User: The target is a 4-oxalocrotonate tautomerase-like domain-containing protein from Pseudomonadota: MPIIRITVPEGTELSKKDIIRTEIKSAVLRTLAPKETKYDYVSVSEAHGVIGDGLPVVDVDLRPGREAERKKALVDAIARILFDALNVDSKDIYVLFRENVAENHYTGGSPLPEWKPASHLDSSDQ

The starting binder is a nanobody: QVQLQESGGGLVQPGGSLRLSCAASGSKDSPRAMGWYRQDPGKGRELVALILLFGVTLYAGSVKGRFTISRDNAKNTVYLEMSSLKPEDTAVYYCNADVLGPGGEIEEFWGQGTQVTVSS

The predicted pose of the binder on its target:
Amino acid sequence: MPIIRITVPEGTELSKKDIIRTEIKSAVLRTLAPKETKYDYVSVSEAHGVIGDGLPVVDVDLRPGREAERKKALVDAIARILFDALNVDSKDIYVLFRENVAENHYTGGSPLPEWKPASHLDSSDQ
Amino acid sequence: QVQLQESGGGLVQPGGSLRLSCAASGSKDSPRAMGWYRQDPGKGRELVALILLFGVTLYAGSVKGRFTISRDNAKNTVYLEMSSLKPEDTAVYYCNADVLGPGGEIEEFWGQGTQVTVSS
Repeated sequence: MPIIRITVPEGTELSKKDIIRTEIKSAVLRTLAPKETKYDYVSVSEAHGVIGDGLPVVDVDLRPGREAERKKALVDAIARILFDALNVDSKDIYVLFRENVAENHYTGGSPLPEWKPASHLDSSDQ
Repeated sequence: QVQLQESGGGLVQPGGSLRLSCAASGSKDSPRAMGWYRQDPGKGRELVALILLFGVTLYAGSVKGRFTISRDNAKNTVYLEMSSLKPEDTAVYYCNADVLGPGGEIEEFWGQGTQVTVSS
């Protein structure tokens, strides 16, 4: 279950925050391929001040095992979505992936299994 | 209601080429993502290629460099150009699309599948 937190400038319009959340969720579902698709994985918050090269900043918490190509595709999608919504140059966007072992992720009181890409017999993981 | 219609499958010799098409109809907005998955008998579906609304692509390692995905947003259609086909590419190929629903939720749709057979 990946968790994506997007920090945008103070005063970003609500309609733009909703577009950002929705579009990045769609990208996450396809690039990071979580097994459950009904959960909200993405939140958008405002921050006063700047972080590093400025805003936006994107934090992604997830289990290990996603290939570099999946992460790169998500980074590219985020950059395009934020450019379209906020007119931010891709060079100004910071994306951090934080991988933590599956046993440190809990939902419903139980730890998550290891994440693996869909395989020949993948049929029933929730 | 969204419907996905695949076309372009068939029988081809190793080293040959095919072009798959998938048109989405009944969608109010352009699909946020479109792609192709494939399935061998008795196995789960695996990603082949996907393309997001803004043109970002992701390929399975086994097809990278041989397959090219593209989309025409005006027609809500995704294409898969398949070249240098191998017997291992033999599968049913399914079109898939993510569409934004009325409440802001993402709804997933699948086509009926088209057979690709690569044999000498």

Where does it sit?

Reply: Mainly against two helical stretches of the target, Arg21 to Thr31 and Glu69 to Asp84. All structures and binding outcomes here are computed predictions, not measurements. Numbering is sequential along each chain rather than by an antibody scheme.

User: The first trial puts methionine in place of Phe54, proline in place of Leu58 and glutamate in place of Asp98. The originals touch target Arg80 and Ile81, Glu69 and Arg70, and Arg30, respectively. Would I regret ordering it?

Reply: Probably; predicted binding is far worse than the start's. No reliable pose emerges, and no single mutation can be blamed.

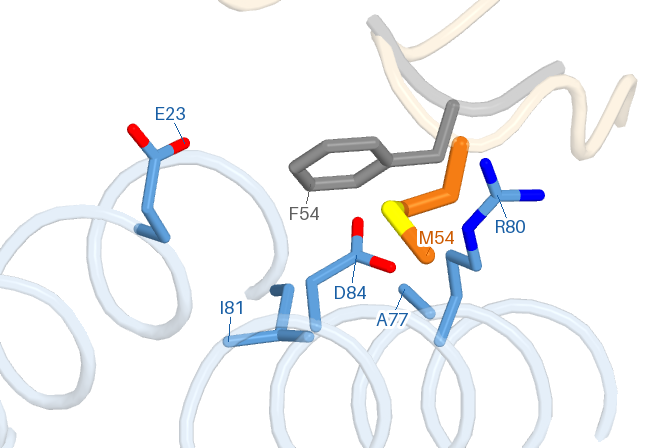
Methionine (orange) in place of Phe54 (gray), with target residues including Arg80 and Ile81 (blue). In every panel, a dashed line is a polar contact in that particular model; only those that persist from model to model count as bonds in the text.

User: Choose beneficial, detrimental or neutral for glycine in place of Val56, tyrosine in place of Ala97 and leucine in place of Ile106. Val56 meets target Ala73, Asp76 and Ala77; Ala97 has no steady contact; Ile106 meets target Ser26 and Leu29.

Reply: Strongly detrimental, by prediction. The binder has no dependable placement, so contacts cannot explain why.

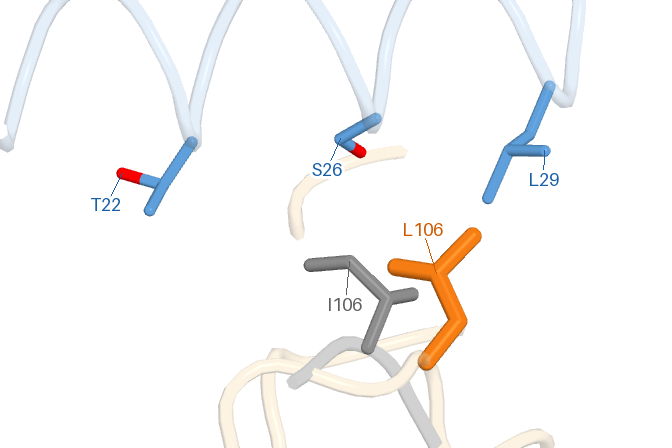
Leucine in place of Ile106, with target Thr22, Ser26 and Leu29.

User: Is leucine in place of Ile106 alone, in CDR3 against target Ser26 and Leu29, better, worse or the same?

Reply: Worse in the prediction, so the start remains the current lead. Leucine touches the same residues, leaving the decline unexplained.

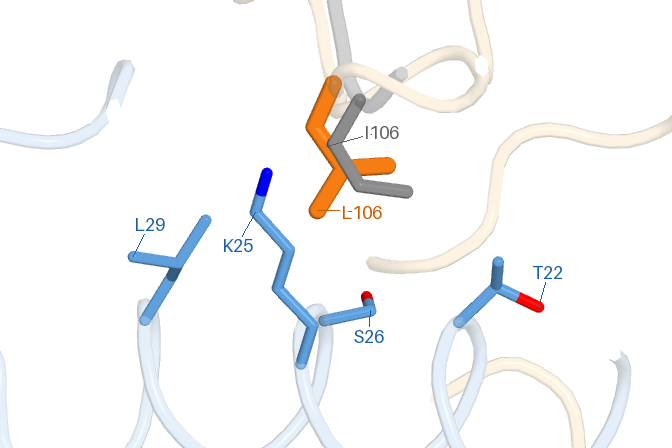
Leucine in place of Ile106, with target Lys25, Ser26 and Leu29.

User: Would I regret lysine in place of Leu50, tyrosine in place of Val56 and leucine in place of Ala97? Framework Leu50 rests on target Arg30, Val56 lies by target Ala73, and Ala97 lacks a steady partner.

Reply: Probably; modelled binding falls sharply, without a trustworthy pose. Lysine might repel Arg30, or tyrosine crowd the helix, but neither is tested alone.

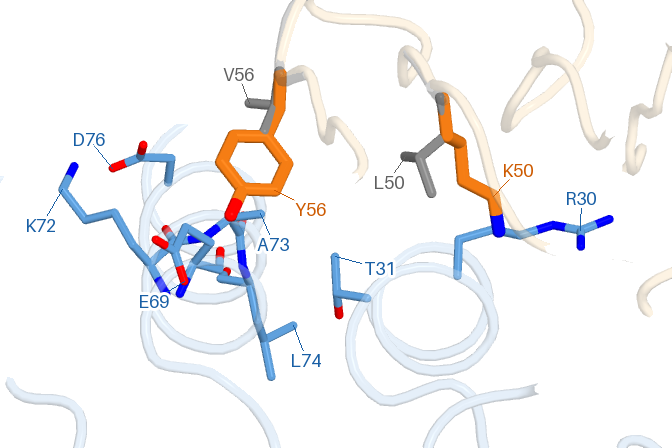
Tyrosine in place of Val56 and lysine in place of Leu50, overlaid on the earlier pose, with target Arg30 and Ala73.

User: Which label fits proline in place of Ala33, a CDR1 residue grazing target Arg30?

Reply: Detrimental, with a large predicted loss and no settled pose. Proline may distort the backbone there.

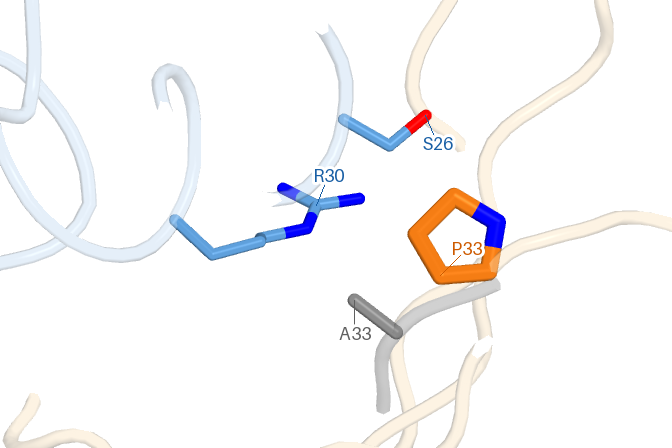
Proline in place of Ala33, with target Ser26 and Arg30.

User: How does lysine in place of Arg32 compare with the current lead? This CDR1 arginine touches target Ser26 and forms a salt bridge with target Glu23.

Reply: Better, by prediction, and it becomes the current lead. Lys32 keeps the bridge but leaves Ser26, which now hydrogen-bonds to binder Asp98. Binder Leu53 reaches Glu23 and Phe54 reaches target Asp84, though some CDR3 packing goes. The smaller cation may let its neighbours settle more favorably.

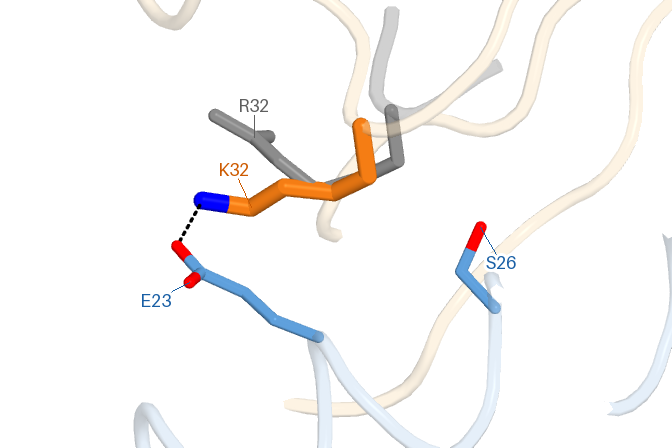
Lysine in place of Arg32, with target Glu23 and Ser26.

User: Would I regret tyrosine in place of Glu108, which forms a salt bridge from CDR3 to target Arg30?

Reply: Probably; expected binding is far worse, and the placement becomes uncertain. Losing the charge pair is the likely cause.

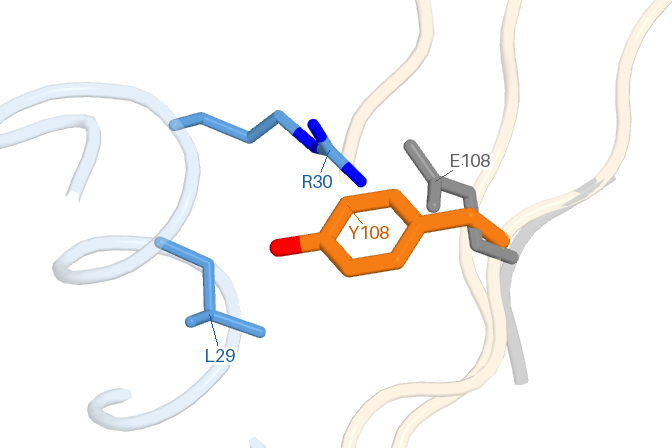
Tyrosine in place of Glu108, overlaid on the earlier pose, with target Leu29 and Arg30.

User: Choose a label for leucine in place of Ile106, now alongside Lys32. Here the isoleucine touches target Thr22 and Ser26.

Reply: Beneficial in the prediction, and carried forward. Leu106 keeps both contacts and adds target Lys25. Since this mutation hurts the starting design, Lys32 seems to change which shape fits.

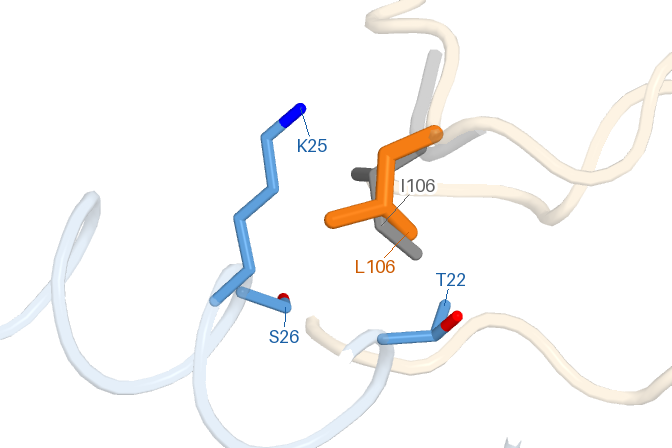
Leucine in place of Ile106, with target Thr22, Lys25 and Ser26.

User: Is leucine in place of Phe54 better, worse or the same? This CDR2 residue lies against target Arg80, Ile81 and Asp84, with its backbone hydrogen-bonded to Arg80.

Reply: Far worse, as computed. Leucine keeps the hydrogen bond and the other packing but loses Asp84, perhaps because it covers less of the helix.

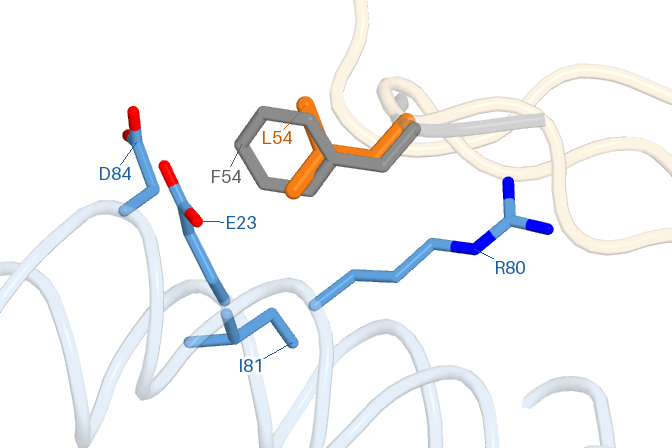
Leucine in place of Phe54, with target Arg80, Ile81 and Asp84.

User: Would I regret isoleucine in place of Leu52, with valine in place of both Leu53 and Leu58? These CDR2 leucines touch target Ala27 and Arg30; Glu23; and Glu69, Arg70 and Ala73, respectively.

Reply: Probably; predicted binding drops steeply, with no convincing pose. Branching next to the backbone may suit this loop poorly, though the mutations' effects cannot be separated.

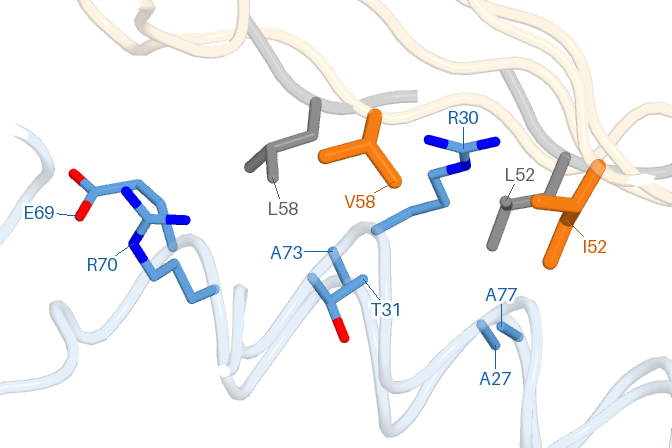
Isoleucine in place of Leu52 and valine in place of Leu58, with target Ala27, Arg30 and Glu69.

User: Which label suits threonine in place of Val56, which sits against target Ala73, Asp76, Ala77 and Arg80?

Reply: Heavily detrimental in the prediction. The binder shifts: Thr56 touches Arg80 and hydrogen-bonds to target Asp84, while binder Phe54 loses its packing against target Arg80 and Ile81. Here the hydroxyl may favor a poorer alignment.

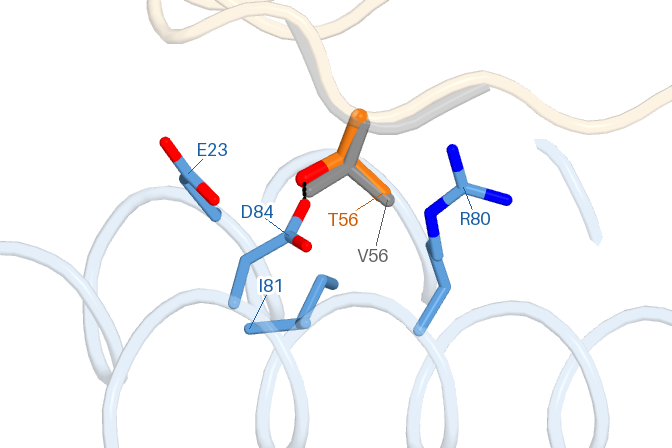
Threonine in place of Val56, the old binder overlaid on the new pose, with target Arg80 and Asp84.

User: Combine arginine in place of Leu53, leucine in place of Phe54 and threonine in place of Val56. Leu53 touches target Glu23; the others line the target helix from Ala73 to Asp84. Better, worse or the same?

Reply: Better, by prediction, and all three join the current lead. Arg53 forms salt bridges with target Glu23 and Asp84, and Leu54 retains the Asp84 contact. Thr56 hydrogen-bonds to target Asp76 and the backbone of Ala77. Since the latter two mutations each hurt alone, Arg53 plausibly holds the loop where they fit, but it is never tested separately.

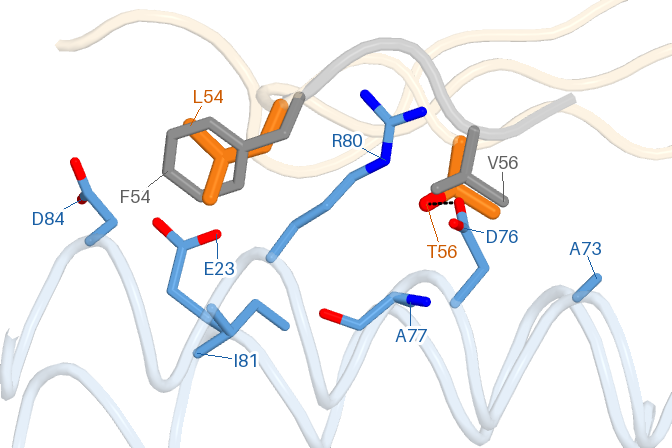
Threonine in place of Val56 and leucine in place of Phe54, with target Asp76, Ala77, Arg80 and Asp84.

User: Would I regret tryptophan in place of Glu108, still paired with target Arg30?

Reply: Probably; computed binding is far worse, with no clear pose. Like tyrosine, this ring apparently cannot substitute for the negative charge.

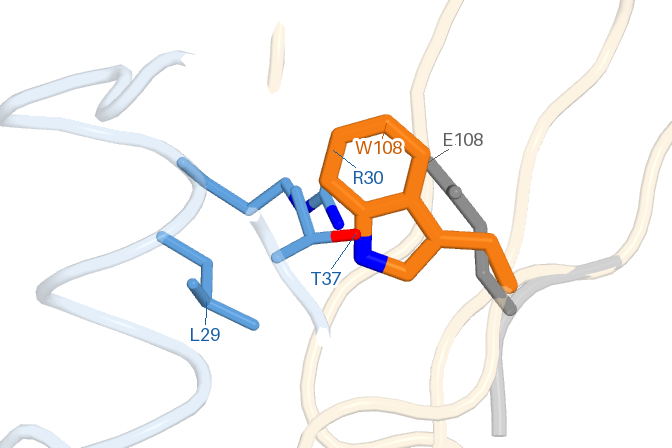
Tryptophan in place of Glu108, overlaid on the earlier pose, with target Leu29 and Arg30.

User: Label this trial: alanine in place of Thr56, methionine in place of Asn96 and asparagine in place of Leu100. Thr56 hydrogen-bonds to target Asp76 and Ala77, Asn96 brushes target Arg30, and Leu100 contacts target Thr22.

Reply: Detrimental, as modelled. Met96 gains packing against Arg30, but Ala56 loses the hydrogen bonds and Asn100 hardly reaches Thr22. Those losses may outweigh the gain.

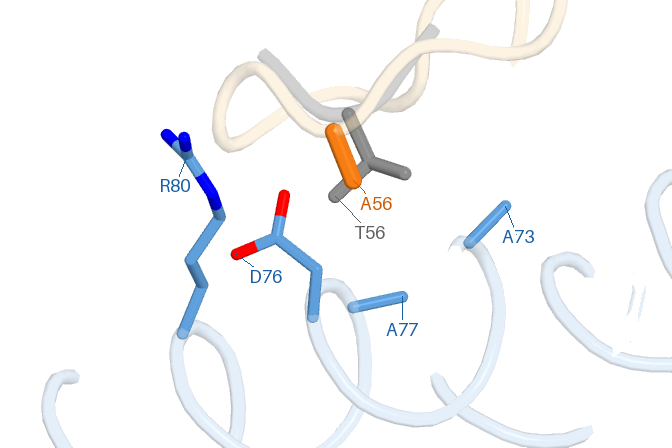
Alanine in place of Thr56, with target Ala73, Asp76 and Ala77.

User: How do tyrosine in place of both Lys32 and Leu58, plus aspartate in place of Glu105, compare with the current lead? Lys32 pairs with target Glu23, Leu58 touches target Glu69 and Ala73, and Glu105 pairs with target Lys25.

Reply: Worse, by prediction. The tyrosines add contacts with target Thr22 and Arg70, but both salt bridges disappear, which may cost more than the packing returns.

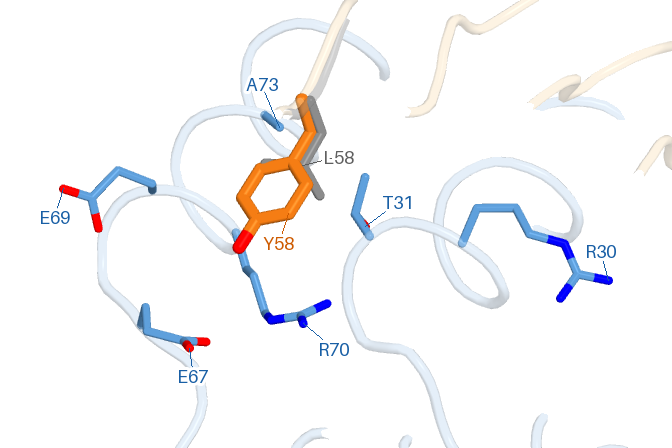
Tyrosine in place of Leu58, with target Glu69, Arg70 and Ala73.

User: Would I regret aspartate in place of Ala33, which lightly touches target Ser26 and Arg30?

Reply: Probably; predicted binding is far worse, with no reliable placement despite the nearby arginine. Given the proline result, this position may have little room for more than alanine.

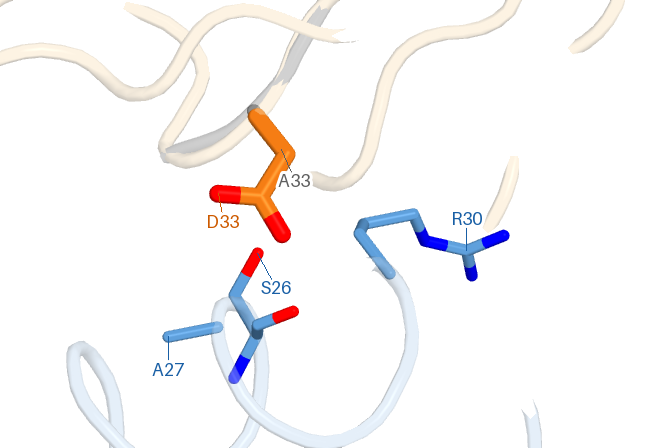
Aspartate in place of Ala33, overlaid on the earlier pose, with target Ser26 and Arg30.

User: Which design is best overall?

Reply: The one carrying Lys32, Arg53, Leu54, Thr56 and Leu106, predicted to bind far better than the start, with a confidently modelled interface: QVQLQESGGGLVQPGGSLRLSCAASGSKDSPKAMGWYRQDPGKGRELVALILRLGTTLYAGSVKGRFTISRDNAKNTVYLEMSSLKPEDTAVYYCNADVLGPGGELEEFWGQGTQVTVSS

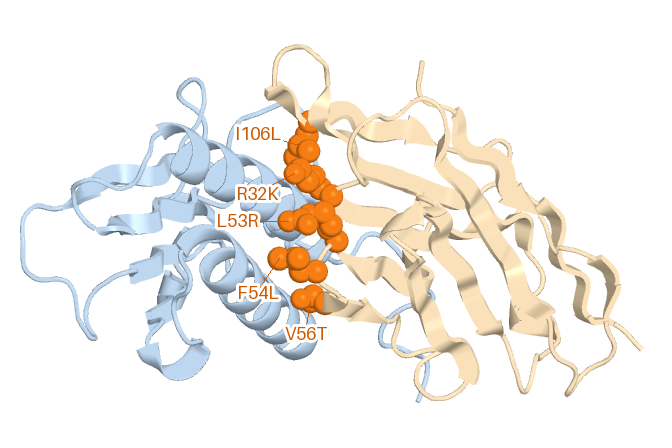
The whole final complex, target pale blue and binder pale orange, with side chains that differ from the start as orange spheres.

User: What does this target want from a binder?

Reply: The predictions favor matched charges across both helices. Acidic binder residues Asp98 and Glu108 meet target Arg30, and Glu105 meets target Lys25. Binder Lys32 pairs with target Glu23, while Arg53 spans target Glu23 and Asp84.

Around these, the favored design packs leucines at binder positions 50, 52, 54, 58, 100 and 106, with a hydrogen-bonding threonine at 56. Context matters: Leu54 and Thr56 are favored only together with Arg53, and Leu106 only once Lys32 is present.

The predictions argue against aromatic rings at binder position 108, proline or aspartate at 33, and trading salt bridges for extra packing.